# Mutating a nanobody against a cupin domain

The nanobody in this study covered a patch of strands and adjoining loops on its target, an (S)-ureidoglycine aminohydrolase cupin domain-containing protein. That surface mixed acidic side chains, aromatic rings and exposed backbone. All structures and binding outcomes described here came from computation, and none was measured in an experiment.

Target sequence: MNIQDVVDFSQDTTAPERYRPDPAKVLKGDPEQAVYNHYNSPCGQMSAGVWEGEVGQWLVNYTEHEYCEIVQGVSVLRDADGNAKTLRVGDRFVIPAGFKGTWEVLEPCRKIYVVFEQKA

Starting nanobody: QLQLVETGGGLVKPGGSLRLSCVVSGFTISFSYMAWVRQAPGKELEWVSSIYSNKGTIYYEDSVKGRFTISTDNAKNTLYLQMSSLKPEDTAVYYCARRRPPGGESAYWGQGTQVTVSS

Co-folded model of the target and the binder:
Amino acid sequence: MNIQDVVDFSQDTTAPERYRPDPAKVLKGDPEQAVYNHYNSPCGQMSAGVWEGEVGQWLVNYTEHEYCEIVQGVSVLRDADGNAKTLRVGDRFVIPAGFKGTWEVLEPCRKIYVVFEQKA
Amino acid sequence: QLQLVETGGGLVKPGGSLRLSCVVSGFTISFSYMAWVRQAPGKELEWVSSIYSNKGTIYYEDSVKGRFTISTDNAKNTLYLQMSSLKPEDTAVYYCARRRPPGGESAYWGQGTQVTVSS
Repeated sequence: MNIQDVVDFSQDTTAPERYRPDPAKVLKGDPEQAVYNHYNSPCGQMSAGVWEGEVGQWLVNYTEHEYCEIVQGVSVLRDADGNAKTLRVGDRFVIPAGFKGTWEVLEPCRKIYVVFEQKA
Repeated sequence: QLQLVETGGGLVKPGGSLRLSCVVSGFTISFSYMAWVRQAPGKELEWVSSIYSNKGTIYYEDSVKGRFTISTDNAKNTLYLQMSSLKPEDTAVYYCARRRPPGGESAYWGQGTQVTVSS
């Protein structure tokens, strides 16, 4: 592999996937999301890119590990017991597999992500 | 409402061929990371093949390389798995899956279609 195989997000012209959470999981608003997935590992277990989310709140159930860096907006992550973490520009964190709760977007949010899917 | 419906399974002799189809509604497969996953009796789930049509990215598990071909028909919102040179070891339930997008939405799976390779 050479330098030409390095995936630079700023150079990659990926069209976004746009979607909404399952309506049964939405608690507030109409939280449309867009994903610019820039990289998939050959084995399919790892992907990386940029996520954007509109104002709203929905139920989440993380079955994979997800690294996140917030680069725009404000969100709140809540666990099943109602404990909250406010997420702002510059915050860097990992949501581990097994996490359940809600994600709420308060101001249109953008994050850089890396997802790792454990093979079953 | 998201739905993935697999068809095309059946009983086939070793060396035979089958074409699996997965008709998708509720999202556009051309912008999604799609996969075929199988589970043989008493075994763990195995990721067989995946495709991200937007970038032409395709993955195959080593045991199926050269025998299986994943593809899409974006106009029909349909995912395919062409299986050739089938072996008894390919016997499994085959599931169509949308890989989990980031942002905490779960992966979606179909109900599966049975493939049996037996003489």

Residues are numbered sequentially along each chain, not by an antibody scheme. Of the nanobody's three binding loops, CDR1 lay against the target's Ala15, Glu17 and Asn40, and CDR2 stretched from target Asp12 to Pro42 and Cys43. CDR3 formed salt bridges with target Glu17 and Glu64 and rested on Tyr19, Val35, Trp51 and Tyr113.

Each round mutated the best design so far, and its mutations were carried forward only if predicted binding improved.

## Round 1: S32Y/G104R

Ser32 in CDR1 hydrogen-bonded to target Glu17, while Gly104 in CDR3 grazed target Val60, Asn61, Tyr62 and Glu66. The pair was predicted to diminish binding. The mutant could not be placed reliably on the target, so its contacts were unknown, although two bulky replacements may have crowded the interface.

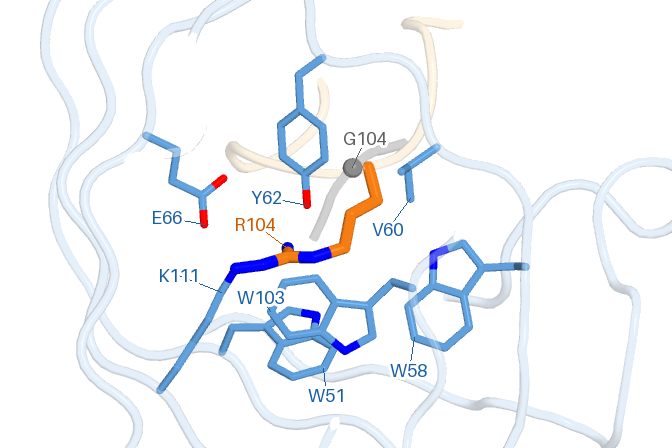
G104R near target Val60, Tyr62 and Glu66, with the old side chain gray, the new one orange and target residues blue. These views use one predicted model apiece and draw its polar contacts as dashes; only those that persist from model to model count as bonds in the text.

## Round 2: G103D/Y108V

In CDR3, Gly103 lightly contacted target Trp58, Val60, Tyr62, Glu66 and Lys111, and Tyr108 brushed target Asp22. The modelled interaction got weaker, and no dependable binding geometry emerged. An aspartate near Glu66 could have caused charge repulsion, but the loss of the tyrosine may also have mattered.

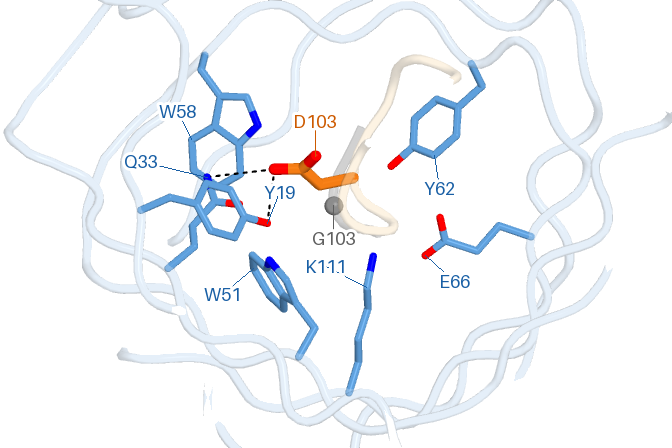
G103D among target Trp51, Tyr62, Glu66 and Lys111.

## Round 3: I58T

Ile58 in CDR2 had no lasting contact with the target. With threonine there, predicted binding was essentially unchanged. The new side chain did not engage the target either, and packing by binder Glu44, Pro101 and Glu105 disappeared at no evident cost. The starting nanobody remained the best design so far.

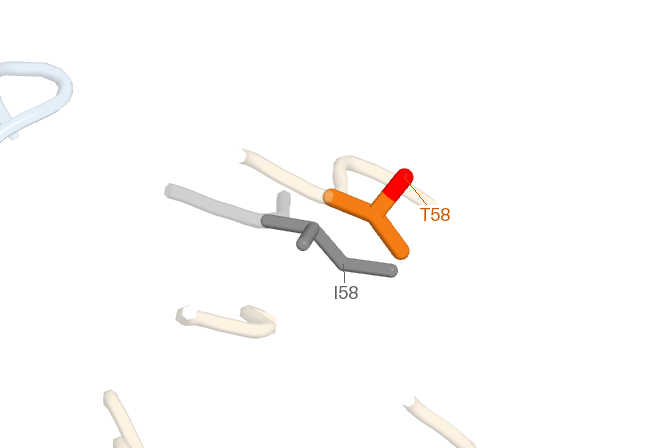
I58T, with no target residue near enough to draw.

## Round 4: Y33F/P101R

Tyr33 in CDR1 rested against target Asn40, and Pro101 in CDR3 against target Tyr19. Together the mutations gave a large predicted gain, and both were carried forward.

Phe33 contacted target Gly44 as well as Asn40. Arg101 stayed on Tyr19 and formed a salt bridge with target Glu17, while binder Arg98 lost its own. Framework Trp47 settled onto target Pro42 and Cys43, and binder Ser50 hydrogen-bonded to the Pro42 backbone. Removing the hydroxyl may have allowed a closer fit to that loop, and arginine plausibly suited a site with both an acid and a ring, but their contributions could not be separated.

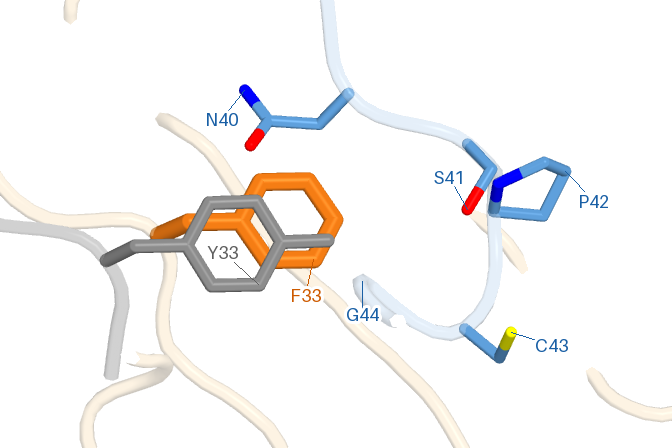
Y33F beside the target stretch from Asn40 to Gly44.

## Round 5: P102L

Pro102 in CDR3 sat against the target's hydrophobic Val35, Trp51 and Tyr113. Leucine was expected to reduce affinity. It kept those partners and added a backbone hydrogen bond to target Tyr19, yet binder Ser32, Arg99 and Gly103 lost hydrogen bonds. Proline's rigid ring probably helped shape the loop, which hydrophobicity alone could not do.

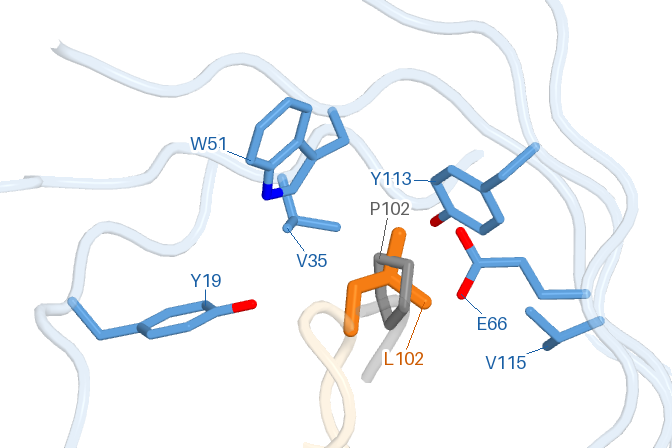
P102L against target Tyr19, Val35, Trp51 and Tyr113.

## Round 6: S50T/K55N

In CDR2, Ser50 hydrogen-bonded to the backbone of target Pro42, while Lys55 paired with target Asp12 and bonded to the His38 backbone. Predicted binding was sharply reduced. The nanobody shifted, leaving Thr50 without a stable partner and Asn55 only skimming target Thr14. Asparagine lacks lysine's charge and reach, and threonine's extra methyl may have hindered the backbone bond; either could have contributed.

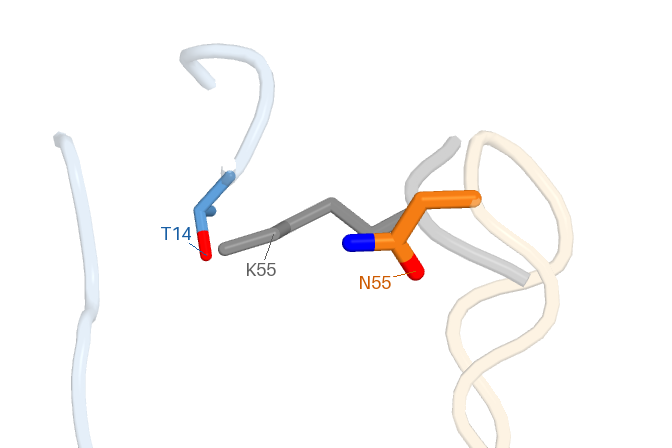
K55N near target Thr14, with the old binder laid onto the new pose.

## Round 7: F31I/N54T

Phe31 in CDR1 covered target Ala15 and Glu17, and Asn54 in CDR2 hydrogen-bonded to the Ala15 backbone. The modelled interaction stayed about as strong, so neither mutation was kept. Ile31 retained only Glu17, while Thr54 exchanged the hydrogen bond for packing against target Thr14 and Ala15. Binder Lys55 and Pro102 also added contacts, so gains and losses may have cancelled.

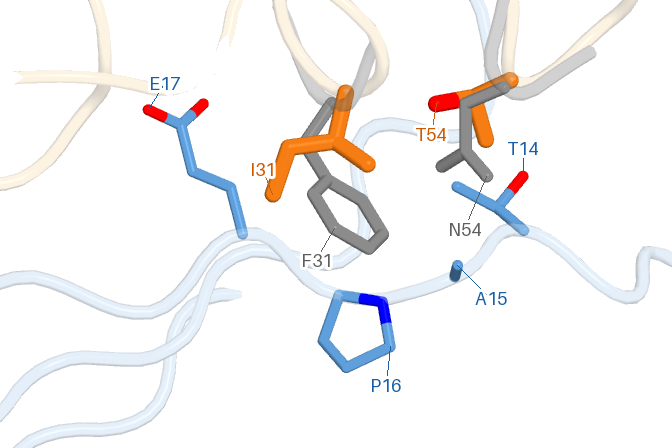
F31I/N54T along target Thr14, Ala15, Pro16 and Glu17.

## Round 8: G103Q

Gly103 in CDR3 hydrogen-bonded through its backbone to target Glu66. Glutamine was predicted to boost binding, and it joined Y33F/P101R in the best design so far.

Gln103 preserved that bond, lay against target Trp51 and Trp103, and hydrogen-bonded to target Lys111. Elsewhere, binder Lys55 gained a bond to target Thr14, while binder Asn54 lost its bond to Ala15. A neutral amide apparently filled spare room by the rings without the repulsion that aspartate may have met near Glu66.

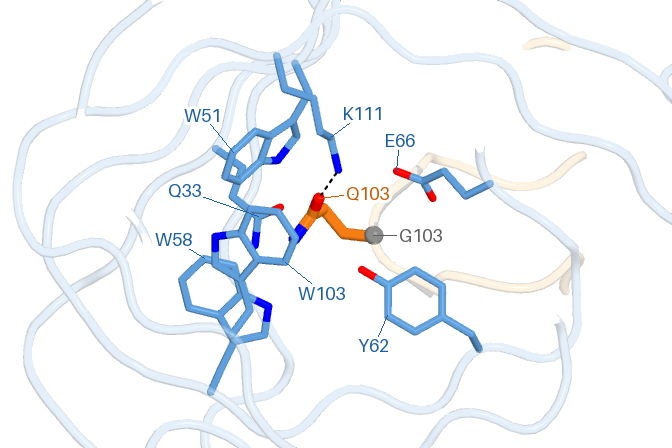
G103Q among target Trp51, Glu66, Trp103 and Lys111.

## Round 9: S32F/S106G

Binder Ser32 offered its hydroxyl to target Glu17, and Ser106 in CDR3 just reached target Thr63. The result was a predicted loss. Phe32 leaned on Glu17 but could not hydrogen-bond to it, Gly106 made no consistent contact, and binder Phe31 left target Ala15. Losing the hydroxyl was a likely cause, though glycine may also have loosened CDR3.

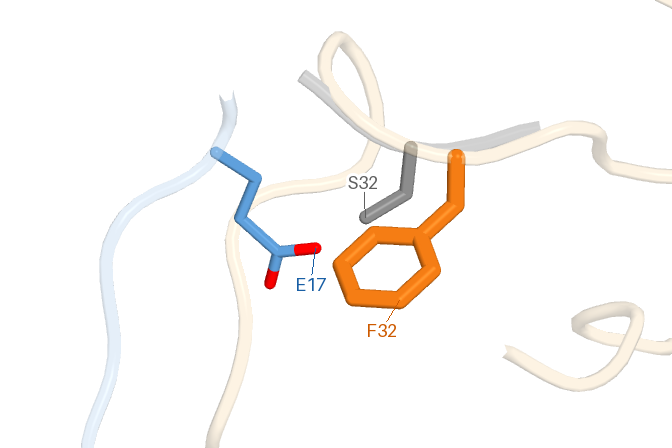
S32F next to target Glu17.

## Round 10: A107P

Ala107 in CDR3 made only glancing contact with target Glu117. Proline left predicted binding about where it had been and was not adopted. It touched Glu117 just as lightly, suggesting that this peripheral position tolerated a stiffer backbone without profiting from it.

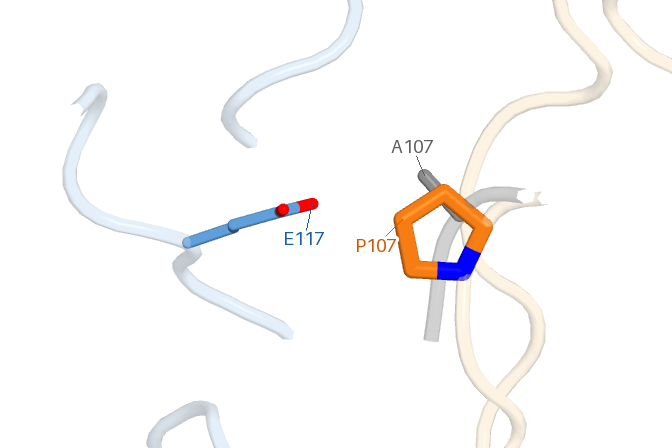
A107P near target Glu117.

## Round 11: Y59T

Tyr59 in CDR2 lay against target Pro42. With this single mutation, the modelled interaction got much weaker. Thr59 still reached Pro42, but binder Ser50 lost its hydrogen bond there and binder Phe33 lost contact with target Gly44. Aromatic rings pack well against proline, and this one probably steadied the neighbouring contacts as a short side chain could not.

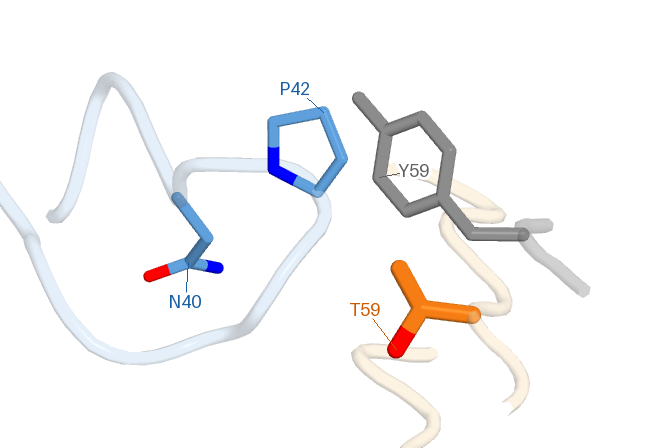
Y59T beside target Asn40 and Pro42.

## Round 12: S32Y/G104Q

Binder Ser32 bonded to target Glu17, and binder Gly104 lay at the fringe of target Asn61, Tyr62 and Glu66. A large predicted loss followed. Tyr32 found no regular partner, and Gln104 contacted target Tyr19. Binder Gln103 gained a hydrogen bond to target Tyr62 but lost those to Glu66 and Lys111. As in round 1, enlarging both small residues seemed to disturb the fit, with neither tested alone.

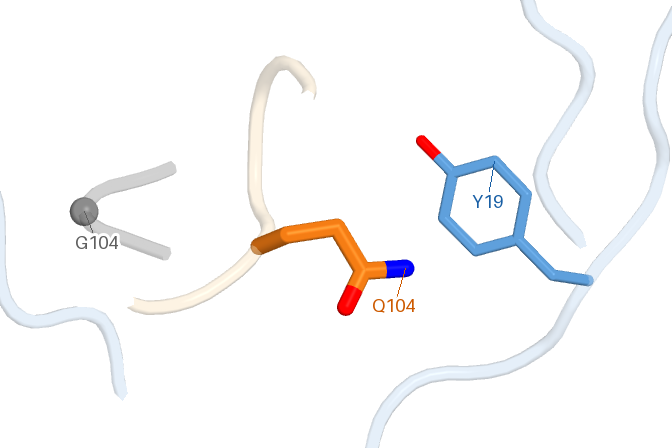
G104Q by target Tyr19, with the old binder superposed on the new pose.

## Round 13: F33L/R99G

Binder Phe33 contacted target Asn40 and Gly44, while Arg99 in CDR3 bonded to the backbone of target Cys43 and formed a salt bridge with Glu117. These mutations were expected to reduce affinity. Leu33 reached only Asn40, and Gly99 retained neither of arginine's interactions. Both changes stripped contacts from the same target loop, so they may have shared responsibility.

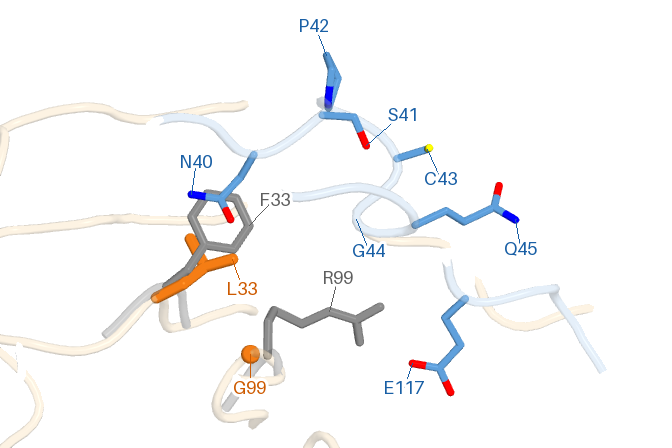
F33L/R99G with target Asn40, Cys43, Gly44 and Glu117.

## Round 14: S106R

Binder Ser106 sat at the edge of the interface, brushing target Thr63. Arginine made no appreciable difference to predicted binding and was dropped. It formed no persistent contact despite the nearby target Glu64. Positive charge apparently offered little unless it was positioned to pair with an acid.

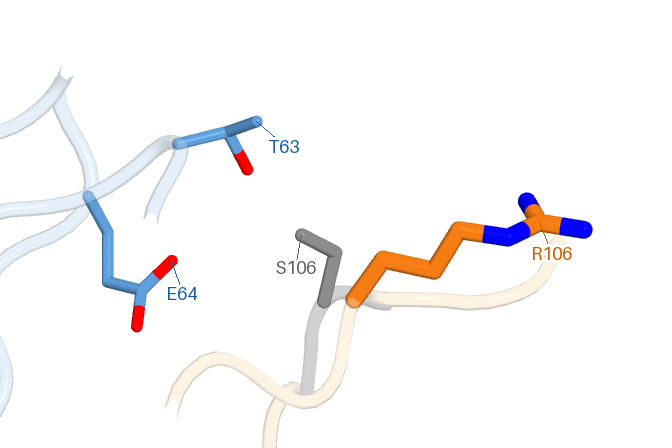
S106R near target Thr63 and Glu64.

## Round 15: F33L/Y52W

Binder Phe33 spanned target Asn40 and Gly44, and Tyr52 in CDR2 loosely bordered target Thr14, Ala15, Asn37 and Asn40. Predicted binding was reduced. Trp52 spread along target Asn37 to Asn40, but Leu33 again missed Gly44, and binder Ser32 and Lys55 lost hydrogen bonds to target Glu17 and His38, respectively. The broader packing seemingly failed to offset those losses, although tryptophan's own effect remained unknown.

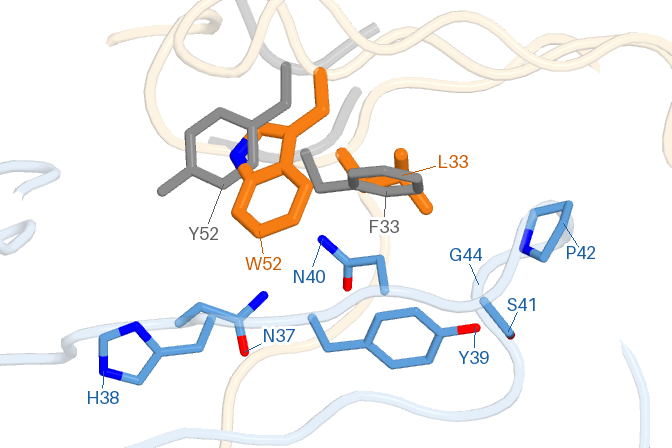
F33L/Y52W along target Asn37, His38, Tyr39, Asn40 and Gly44.

## Round 16: R101L/S106N

Binder Arg101 paired with target Glu17 and rested on Tyr19, while binder Ser106 grazed target Thr63. Expected affinity held roughly level, and the pair was not retained. Leu101 nestled against Glu17 and Tyr19, and Asn106 made faint contact with target Lys25. Binder Arg98 recovered its salt bridge to Glu17, which may have compensated for the charge removed at position 101.

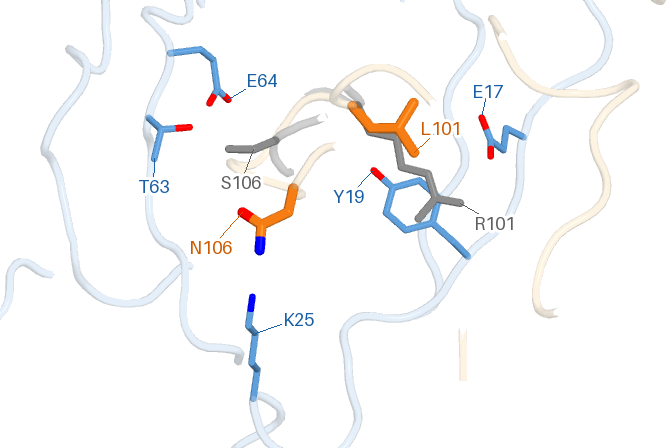
R101L/S106N with target Glu17, Tyr19, Lys25 and Thr63.

## Round 17: S32H/F33Y

In CDR1, Ser32 hydrogen-bonded to target Glu17, and Phe33 met target Asn40 and Gly44. The combination was predicted to diminish binding greatly. The nanobody moved, His32 lost touch with the target, and Tyr33 instead contacted target Glu17 and bonded to the Arg18 backbone. Binder Trp47 came away from target Pro42 and Cys43. Because tyrosine had sat on Asn40 in the starting design, its return alone seemed unlikely to explain the shift.

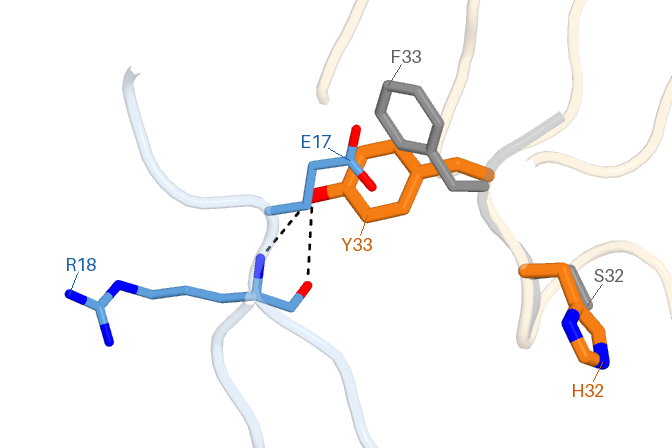
S32H/F33Y by target Glu17 and Arg18, with the old binder overlaid on the new pose.

## Round 18: F31Y

Binder Phe31 lay across target Ala15 and Glu17. Adding a hydroxyl produced neither a clear predicted gain nor a loss, so phenylalanine stayed. Tyr31 made the same contacts, and its hydroxyl presumably found neither a partner nor an obstacle.

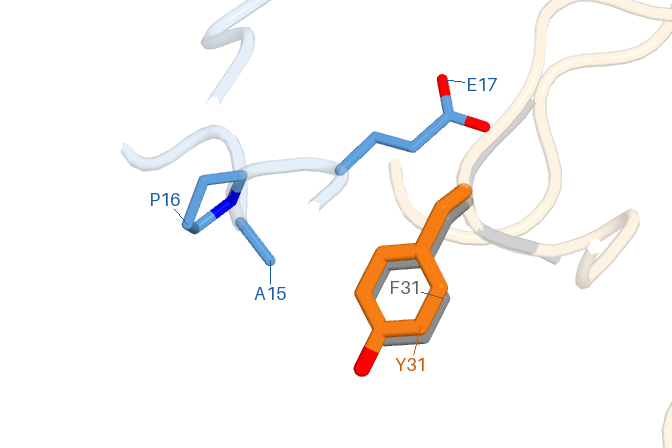
F31Y over target Ala15, Pro16 and Glu17.

## Round 19: F31L/N54Q

Binder Phe31 contacted target Ala15 and Glu17, whereas Asn54 in CDR2 had lacked a stable partner since round 8. The modelled interaction got stronger, and both mutations were kept.

Leu31 touched only Glu17, while Gln54 lay along target Thr14 and Ala15 and hydrogen-bonded to the Ala15 backbone. Binder Tyr52 gained packing against target Asn37 and a bond to its backbone, and binder Lys55 traded its hydrogen bond to target His38 for packing. Glutamine's extra length may have closed a gap, though leucine could also have helped CDR2 settle.

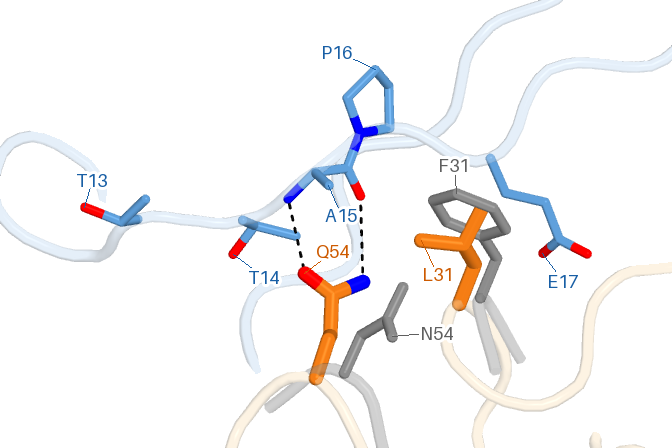
F31L/N54Q along the target stretch from Thr13 to Glu17.

## What this target wants from a binder

The best design overall carried F31L/Y33F/N54Q/P101R/G103Q. Its interface was modelled with confidence, and predicted binding was greatly improved over the start.

Final nanobody: QLQLVETGGGLVKPGGSLRLSCVVSGFTISLSFMAWVRQAPGKELEWVSSIYSQKGTIYYEDSVKGRFTISTDNAKNTLYLQMSSLKPEDTAVYYCARRRRPQGESAYWGQGTQVTVSS

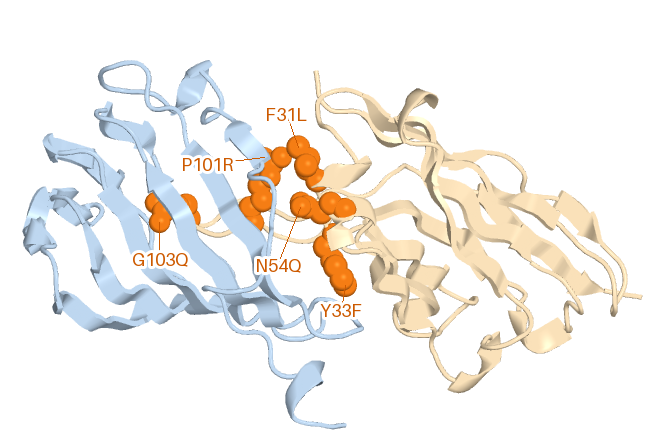
The final complex, with the target pale blue, the binder pale orange and side chains that differ from the start as orange spheres.

The predictions favored a close fit around the target's Asn40 to Gly44, built from the binder's aromatic Phe33, Trp47 and Tyr59 and hydrogen bonds from Ser50 and Arg99 to the target backbone. Tyr59 had the clearest support, since replacing it alone caused a large predicted loss. At the target's aromatic patch around Trp51, they preferred a rigid proline at binder position 102 and a neutral, polar glutamine at 103.

The favored design also gave the target's acids well-placed partners: binder Lys55 for Asp12, Ser32 and Arg101 for Glu17, Arg100 for Glu64, and Arg99 and Arg100 for Glu117. Binder Tyr52 and Gln54 bonded to exposed target backbone. Binder position 31 accepted several hydrophobic or aromatic residues, and 101 tolerated leucine when Arg98 supplied the salt bridge. Single mutations at 58, 106 and 107 mattered little.

The predictions disfavored designs that enlarged binder Ser32 or Gly104, put an acid at 103, shrank Phe33, or removed the charge of Lys55 or Arg99. Those warnings came from paired mutations, so they were less certain than the case for keeping Tyr59 and Pro102.